# A nanobody interface with a Gemmiger DUF3846 protein

The target, a DUF3846 domain-containing protein from Gemmiger: MNQNEEIRVLYVQPGKYPEEIKIPNTLETFQKYVCGSIESVRLDRDAYIICNDEGKLLPLPPNRLYGPTDFFAGPFLICGDGGEDLISLTDSQITKLQNMRKNITHP

The starting nanobody: EVQLVESGGGLVQPGGSLRLSCAASGGDFDFGFMGWFRQAPGKEREFVAAIITSNGKTAYADSVKGRFTISADNSKNTAYLQMNSLKPEDTAVYYCAKLHILGPPDWGQGTLVTVSS

A model of the two together, with the target as the first chain:
């Protein structure tokens, strides 16, 4: 575990503007931000969503729509896709995602 | 630009009912996922209810389950919150929000609900 390596991600809380934060690239940190066990969901070619895999069971409050008929529950993170690892989002990705006026869709 | 206009707030006795409306208009919008939140004085804004407008799937905060019902009329781009068995602790400003967009949620200006003898 590399304690010195942080990544730039978006932190999306229910009812709130996606916030750029820098966090350690560790499972423990991801679990802290999503309030439990994590699940990864592909957002697009270059990014993943890290979310709570049991959020509706807890329950956590509804956050954002996922496709036409489902939703993410609780806070989630958006991270860059580095292939084998999650990586920082680029400035361009952060700007695009923070201003996206569309719902998240299935890949 | 999207505009959300809440209405239906007011003063009501404990045990009473109110029906809130949230009309969405203007802009390029997808009326897909609507929610109600509330904020009491000195407290954080908290989730109340949400609805996916395409299939009617709902979610509620535990504190309002069985008393509040969210619904939507897609032909009018309007969400409703039927509030029954109201309690003094339901006193708050109620905000509707458009929640399906990844970017900033759109909020209404709020409507005050006061539950008092």

Numbering runs sequentially along each chain, not by an antibody scheme. Every structure and every change in binding described here comes from a computer prediction, not an experiment.

The site centres on the target's strand at Arg64 and Leu65. The binder's CDR1, CDR2 and nearby framework cover the stretch from Pro61 to Phe71. CDR3 reaches into a hydrophobic pocket that includes the target's Phe76, Ile78, Leu97 and Met100, then passes the target's Gly15 to Tyr17 loop. Each round modifies the best design so far and is compared with it.

## CDR3 between strand and pocket

Round 1 makes H100D in the binder, replacing a histidine that lies against the target's Leu65 and Asn103. Grafting it onto the starting design improves the predicted grip, and it is kept. Aspartate retains only the Leu65 contact, while the binder's Leu99 gains a backbone hydrogen bond with Leu65 and its Lys57 reaches the target's Phe71. The smaller residue may let the two main chains settle together.

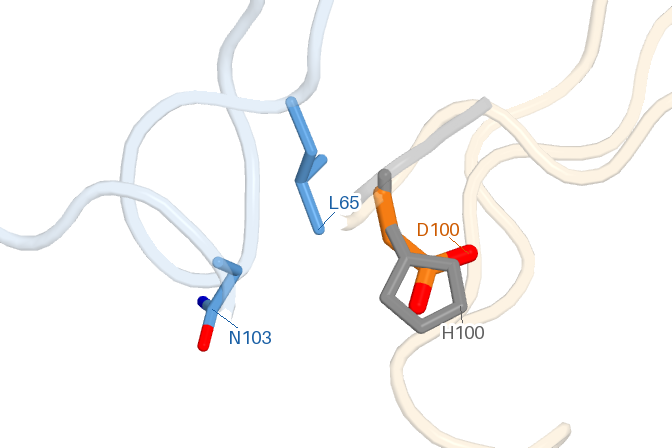
H100D beside the target's Leu65 and Asn103, with the old side chain gray, the new one orange and target residues blue. Dashes in these pictures mark polar contacts in a single prediction; the text follows the consensus of the predictions, so the two can differ.

Round 2 tries L102W. The binder's Leu102 sits among the target's Phe76, Ile78, Leu97, Met100 and Ile104, and its backbone hydrogen-bonds to Arg64 and Lys102. L102W is a large loss for predicted binding. No reliable pose emerges, but tryptophan is plausibly too bulky for the pocket.

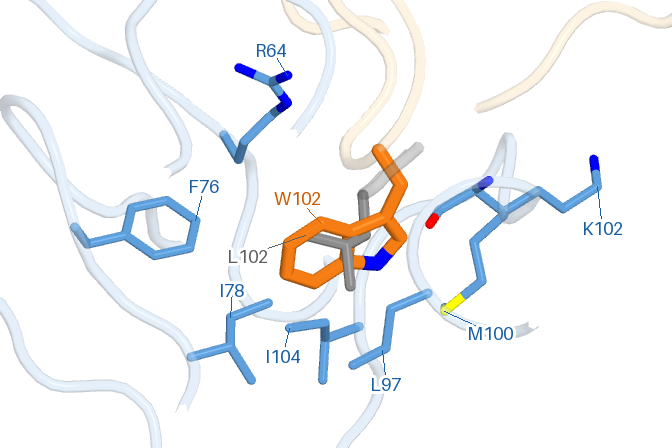
L102W among the target's Phe76, Ile78, Leu97, Met100 and Ile104.

Round 3 is G103L, at a binder glycine whose backbone bonds to the target's Arg64 and Met100. I'd call it a heavy loser for predicted binding. The model cannot place the complex with confidence. Leucine may disturb this hydrogen-bonded backbone, though no contacts are available to show how.

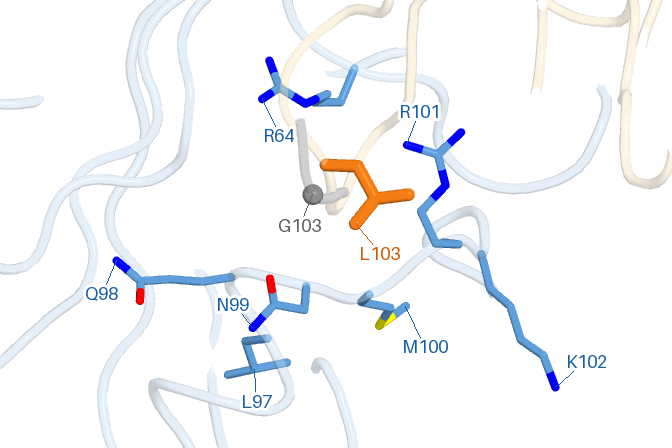
G103L laid onto the earlier pose, near the target's Arg64 and Met100.

Round 4 combines I101A/L102E. The binder's Ile101 touches the target's Arg101 and Lys102 and makes a backbone bond to Arg64, while Leu102 fills the pocket. The pair greatly loosens the modelled grip and leaves the pose uncertain. Burying a carboxylate among hydrocarbons is costly, so glutamate is the likelier cause, but the alanine is not tested separately.

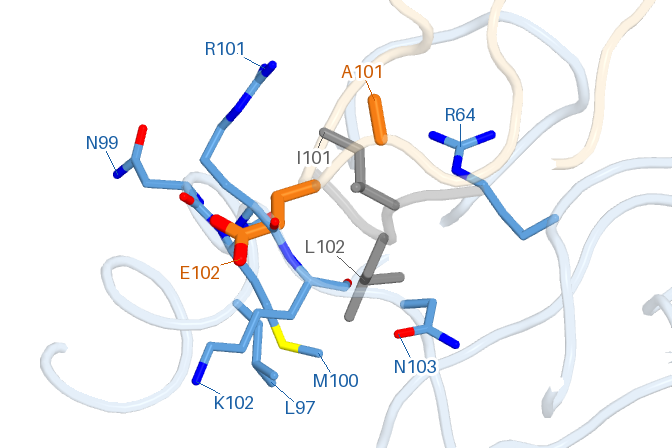
I101A/L102E laid onto the earlier pose, near the target's Arg64, Leu97, Met100 and Arg101.

## CDR1 and the CDR3 turn

Round 5 introduces G32S/F33L. The binder's Gly32 has no consistent partner, and Phe33 rests on the target's Pro62, Arg64, Leu65 and Phe71. The pair is a predicted gain for binding and is carried forward. Ser32 only grazes Leu65, and Leu33 keeps the old contacts except Phe71, which the binder's Ile52 picks up as it leaves Leu65. The binder's Phe31 now meets the target's Pro68, and its Asn55 bonds to the Thr69 backbone. The loops may fit more comfortably, but neither substitution alone can claim the credit.

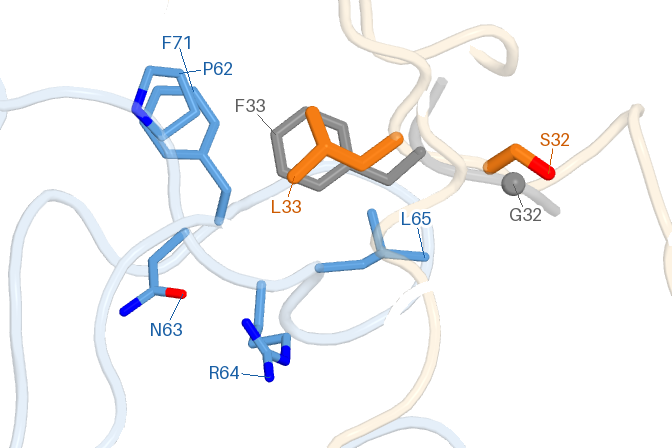
G32S/F33L beside the target's Pro62, Arg64, Leu65 and Phe71.

Round 6 tests L33I/G103S, changing the binder's leucine on the target's Pro62, Arg64 and Leu65 and its glycine bonded to Arg64 and Met100. I'd call the pair a clear loser, with far weaker predicted binding. There is no trustworthy pose. Isoleucine branches closer to the backbone and serine has less conformational freedom than glycine, so either could be responsible.

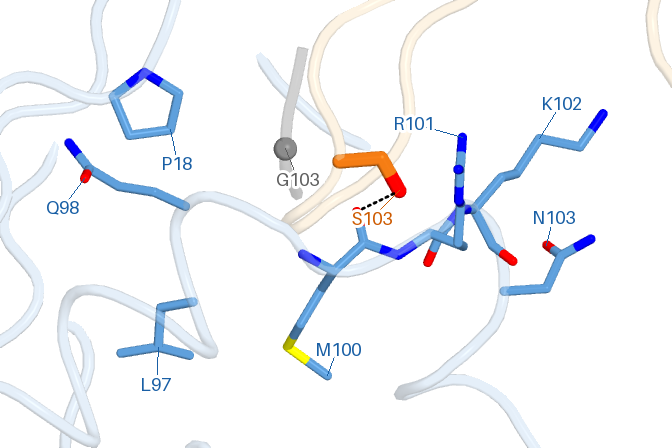
The G103S part of the pair, near the target's Leu97, Gln98, Met100 and Arg101.

Round 7 puts G103Y at the same backbone-bonded glycine. Grafting it onto the best design so far leaves the predicted grip about unchanged, and glycine stays. Tyrosine keeps the Met100 bond, lies against the target's Tyr17, Gln98 and Arg101, and hydrogen-bonds to Arg101. However, the Arg64 bond goes, and the binder's Leu102 trades the target's Lys102 and Ile104 for Val12 and Pro18. A large side chain can evidently fit, perhaps when its new contacts repay those lost.

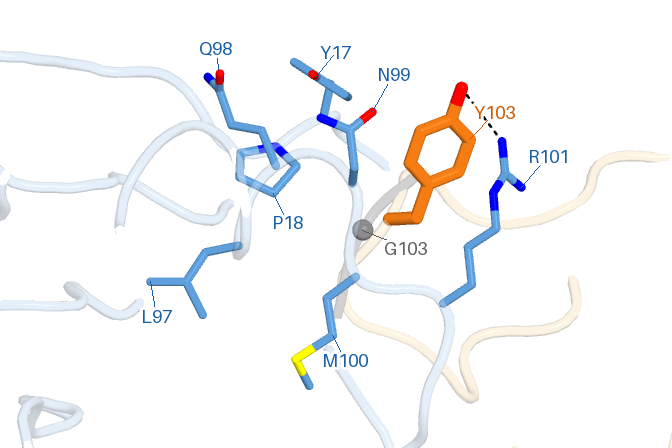
G103Y among the target's Tyr17, Gln98, Met100 and Arg101.

Round 8 makes L33A/L99F. The binder's Leu33 covers the target's Pro62, Arg64 and Leu65, while Leu99 touches Asn63 and pairs its backbone with Leu65. This is a major loss for computed binding. Ala33 reaches only Leu65, and Phe99 keeps Asn63 without the backbone pairing. The binder's Gly103 and Pro105 also let go of Arg64. Together, the substitutions seem to weaken the hold on the strand.

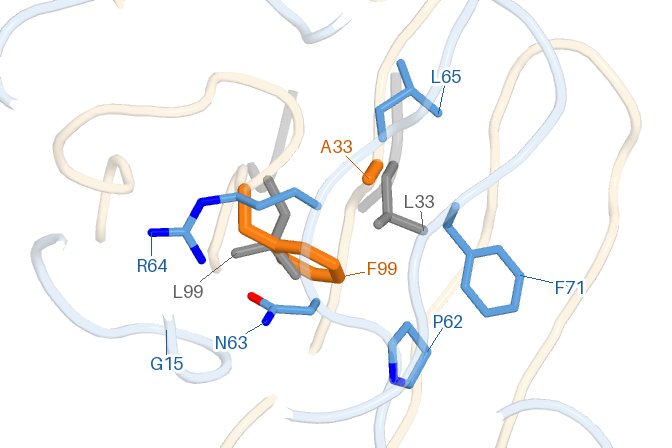
L33A/L99F along the target's Pro62, Asn63, Arg64 and Leu65.

Round 9 tries L99M/L102F/P105F, at the binder's strand-paired Leu99, its pocket-filling Leu102, and Pro105, which touches the target's Gly15, Lys16 and Arg64. I'd call this set a loser for predicted binding. The methionine preserves the contacts of Leu99, and Phe105 gives up Lys16. Phe102 reaches the target's Leu43 and Ile49 but loses Leu97 and the backbone bonds to Arg64 and Lys102. The ring may fit only by displacing the loop, although its effect is not isolated.

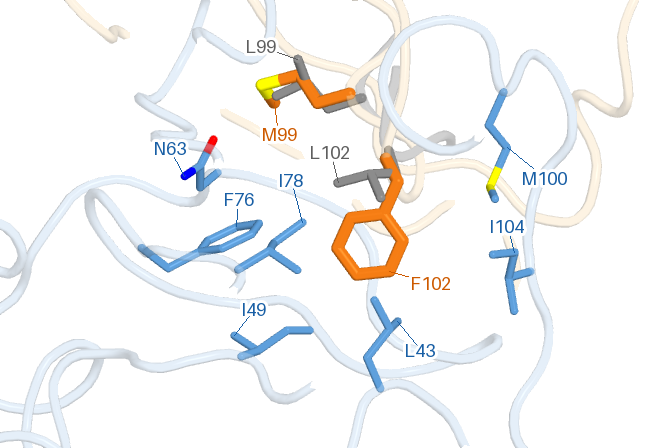
L99M and L102F with the target's Leu43, Ile49, Asn63, Phe76 and Ile78.

Round 10 combines F31I/L33F/D100Q. The binder's Phe31 touches the target's Pro68, Leu33 touches Pro62, Arg64 and Leu65, and Asp100 touches Leu65. These substitutions sharply loosen the predicted grip. Ile31 finds no lasting partner, Phe33 regains Phe71, and Gln100 stays on Leu65. The hydrogen bonds from the binder's Leu99 to Leu65 and from its Asn55 to Thr69 disappear. Both arrived with earlier gains, which suggests that they matter more than the recovered aromatic contact.

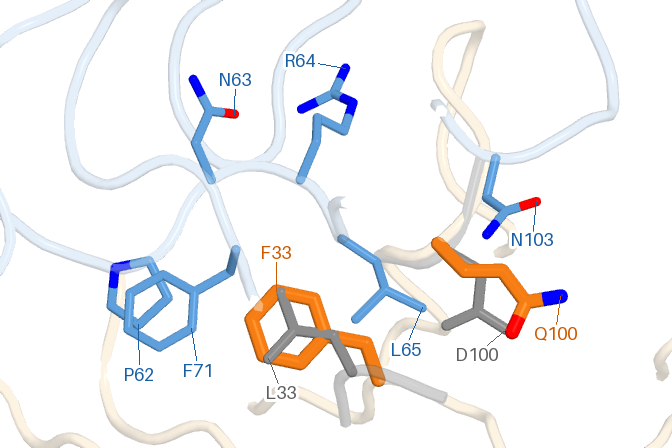
L33F and D100Q beside the target's Pro62, Arg64, Leu65 and Phe71.

## CDR2 and the flanks of CDR3

Round 11 is A59R, at a binder alanine resting on the target's Pro62. It is a predicted loss for binding. Arginine keeps Pro62, adds Lys56 and Phe71, and hydrogen-bonds to the backbone of the target's Gly55, Lys56, Leu58 and Leu60, while the binder's Asn55 loses its bond to Thr69. The added contacts do not explain the result. Perhaps immobilising and dehydrating a long charged side chain costs more than they return.

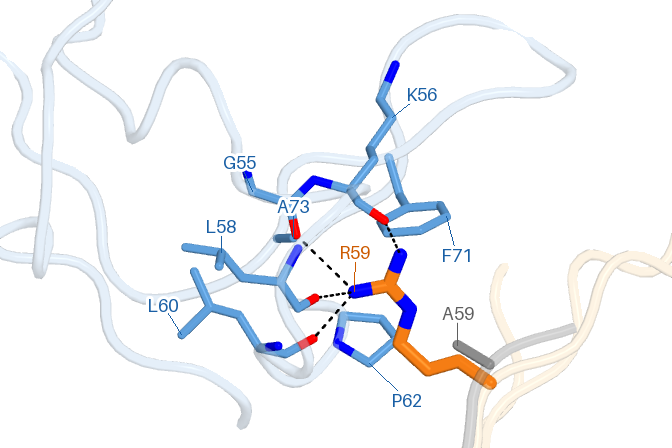
A59R near the target's Gly55, Lys56, Leu58, Leu60, Pro62 and Phe71.

Round 12 makes I101K, where the binder's isoleucine lies against the target's Arg101 and Lys102 and bonds through its backbone to Arg64. I'd call it a winner for predicted binding, and it is retained. Lysine keeps the backbone bond and the Arg101 contact, loses Lys102, and brings its positive charge close to that arginine. Like charges should repel, so the contacts offer no explanation for the gain.

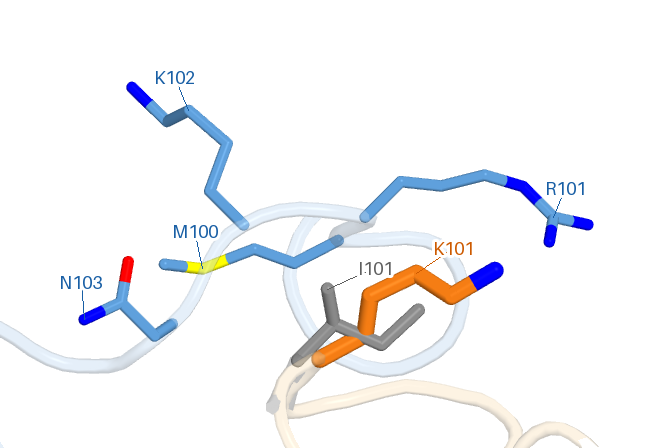
I101K beside the target's Arg101 and Lys102.

Round 13 tests D100Y/L102F, replacing the binder's aspartate on the target's Leu65 and its leucine in the pocket. Grafting them onto the best design so far severely loosens the expected grip. No dependable pose remains. The added rings may crowd the loop, consistent with round 9, but their effects cannot be separated.

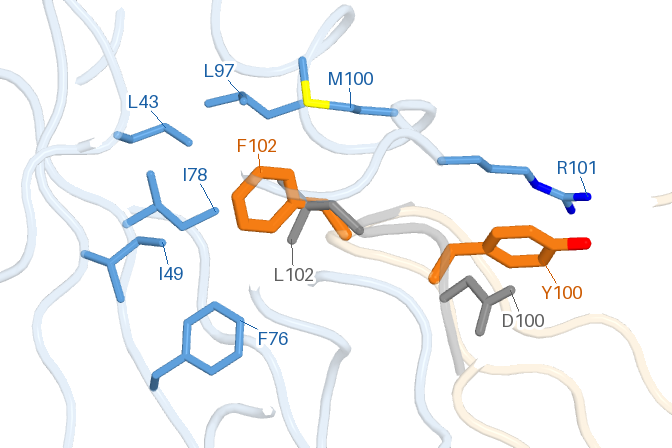
D100Y/L102F with the target's Phe76, Ile78, Leu97 and Met100.

Round 14 introduces F31Y/I52L/P105E. The binder's Phe31 touches the target's Pro68, Ile52 touches Thr69, Asp70 and Phe71, and Pro105 touches Gly15, Lys16 and Arg64. The set is a gain for modelled binding and becomes the best design so far. Tyr31 adds Thr69, Leu52 drops Asp70, and Glu105 leaves Lys16 and forms a salt bridge with Arg64. In the binder's framework, Glu44 pairs with the target's Lys16, and Phe37 meets Pro14 and Gly15. Charge complementarity plausibly helps offset the hydrogen bonds lost by the binder's Ser54 and Asn55, but the credit belongs to the whole set.

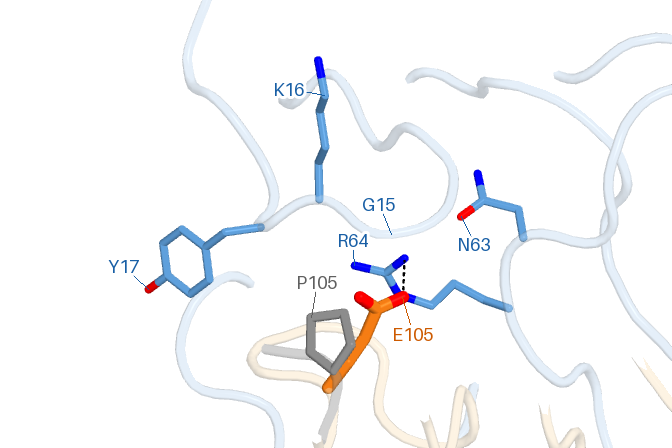
The P105E part of the set, near the target's Gly15, Lys16 and Arg64.

## The pocket rim and the CDR1 patch

Round 15 tries Y31Q/G103L/E105W. The binder's Tyr31 lies on the target's Pro68 and Thr69, Gly103 bonds to Met100, and Glu105 touches Gly15 and pairs with Arg64. I'd call this a loser by a wide margin in predicted binding. Gln31 only brushes Leu65 and Pro68, Leu103 swaps the Met100 bond for contact with Tyr17, and Trp105 has no stable partner. Losses at several separate points probably add up.

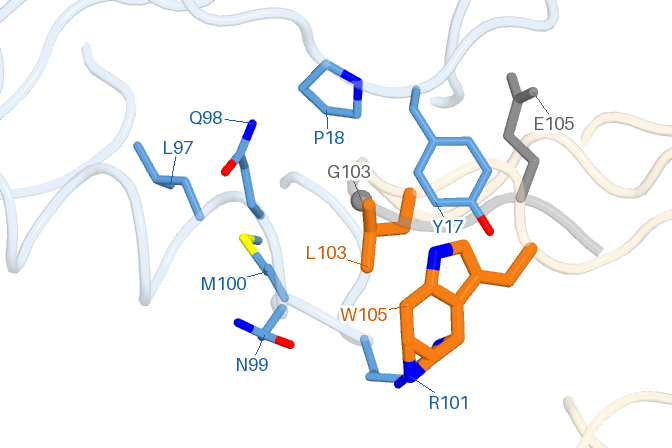
G103L and E105W with the target's Tyr17, Pro18 and Met100.

Round 16 places L33E at the binder's leucine over the target's Pro62, Arg64 and Leu65. It greatly loosens the computed grip, and the pose becomes unreliable. A nearby arginine does not guarantee a salt bridge: this spot seems to need nonpolar packing, which glutamate supplies poorly.

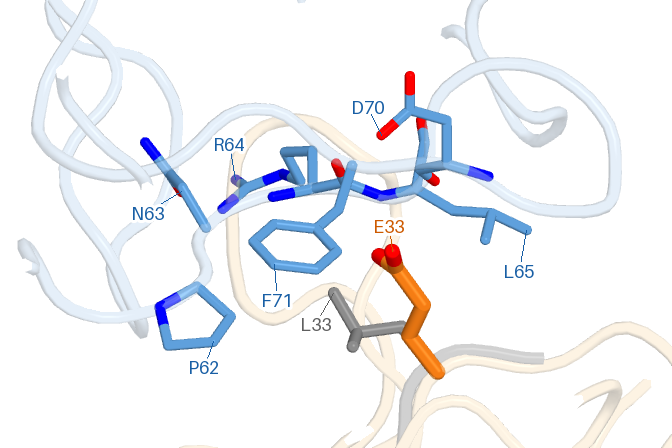
L33E laid onto the earlier pose, beside the target's Pro62, Arg64 and Leu65.

Round 17 returns to G103L alone, with the binder's glycine now bonded only to the target's Met100. It is a loss for predicted binding, though a milder one than in round 3. Leucine touches Tyr17 but forfeits the Met100 bond, and the binder's Leu102 loses the target's Lys102 and Ile104. Tyrosine at 103 caused a similar shift yet kept the Met100 bond and added another, which may explain why it fared better.

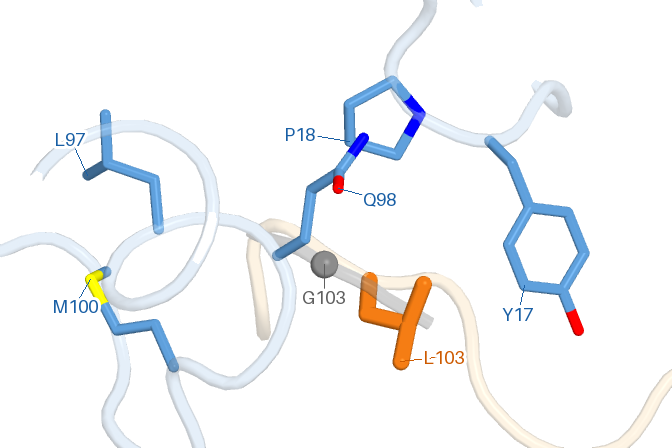
G103L near the target's Tyr17, Pro18 and Met100.

Round 18 combines L99N/L102S/G103N, altering the binder residues that pair with the target's Leu65, fill its pocket and bond to its Met100. I'd call the set a severe loser for expected binding. The model finds no convincing arrangement. Serine would leave the pocket largely empty, though either asparagine may contribute.

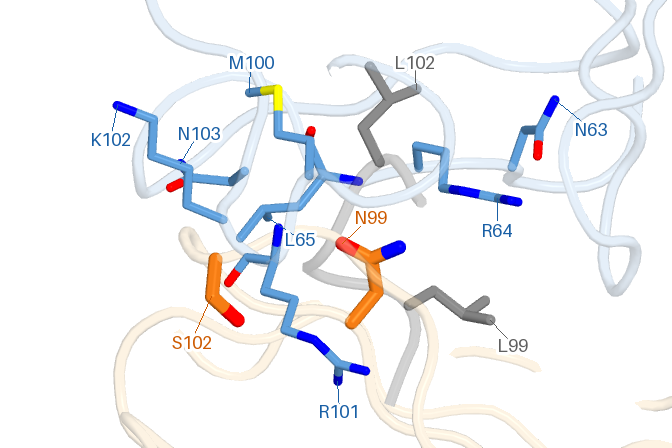
L99N and L102S laid onto the earlier pose, near the target's Arg64, Leu65, Met100 and Lys102.

Round 19 makes K101R, at the binder lysine that touches the target's Arg101 and makes a backbone bond to Arg64. The predicted grip is essentially unchanged, so lysine stays. Arginine preserves both interactions and adds the target's Lys102, with like charges still close together. The position appears to accept either long basic side chain.

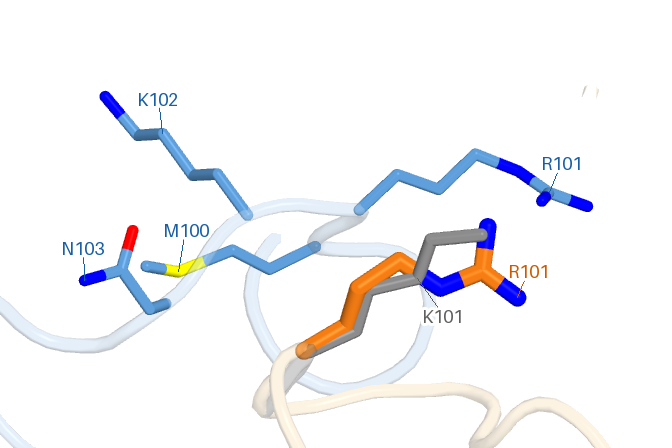
K101R beside the target's Arg101 and Lys102.

## The interface as a whole

The best design overall comes from round 14 and carries F31Y/G32S/F33L/I52L/H100D/I101K/P105E. It is predicted to bind far better than the start, with a confidently modelled interface.

Its sequence is: EVQLVESGGGLVQPGGSLRLSCAASGGDFDYSLMGWFRQAPGKEREFVAAILTSNGKTAYADSVKGRFTISADNSKNTAYLQMNSLKPEDTAVYYCAKLDKLGPEDWGQGTLVTVSS

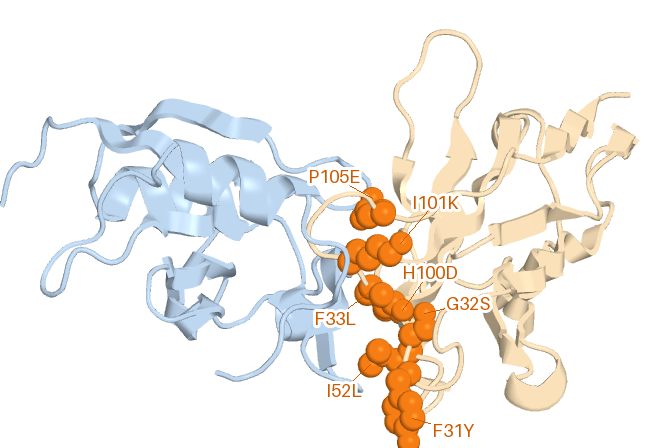
The final complex, with the target pale blue, the binder pale orange and side chains that differ from the start as orange spheres.

The predictions favor a CDR3 held by its main chain, with binder positions 99, 101, 102 and 103 hydrogen-bonded to the target's Leu65, Arg64, Lys102 and Met100. Leucine at 102 anchors the loop in the hydrophobic pocket, and every variant with an aromatic, acidic or small polar residue there fares worse. Around it, the binder does best with leucine at 99, a compact aspartate at 100, and lysine or arginine at 101. At 103, glycine is favored, tyrosine is tolerated and leucine is best avoided.

Over the target's Pro62 to Phe71 surface, the favored binder has an aromatic residue at 31, leucines at 33 and 52, and a small alanine at 59, although the choices at 31, 33 and 52 were tested in combinations. Its glutamates at 105 and 44 complement the target's Arg64 and Lys16. The predictions argue against an acid at 33 or 102, arginine at 59, and bulk that adds contacts at the expense of backbone hydrogen bonds.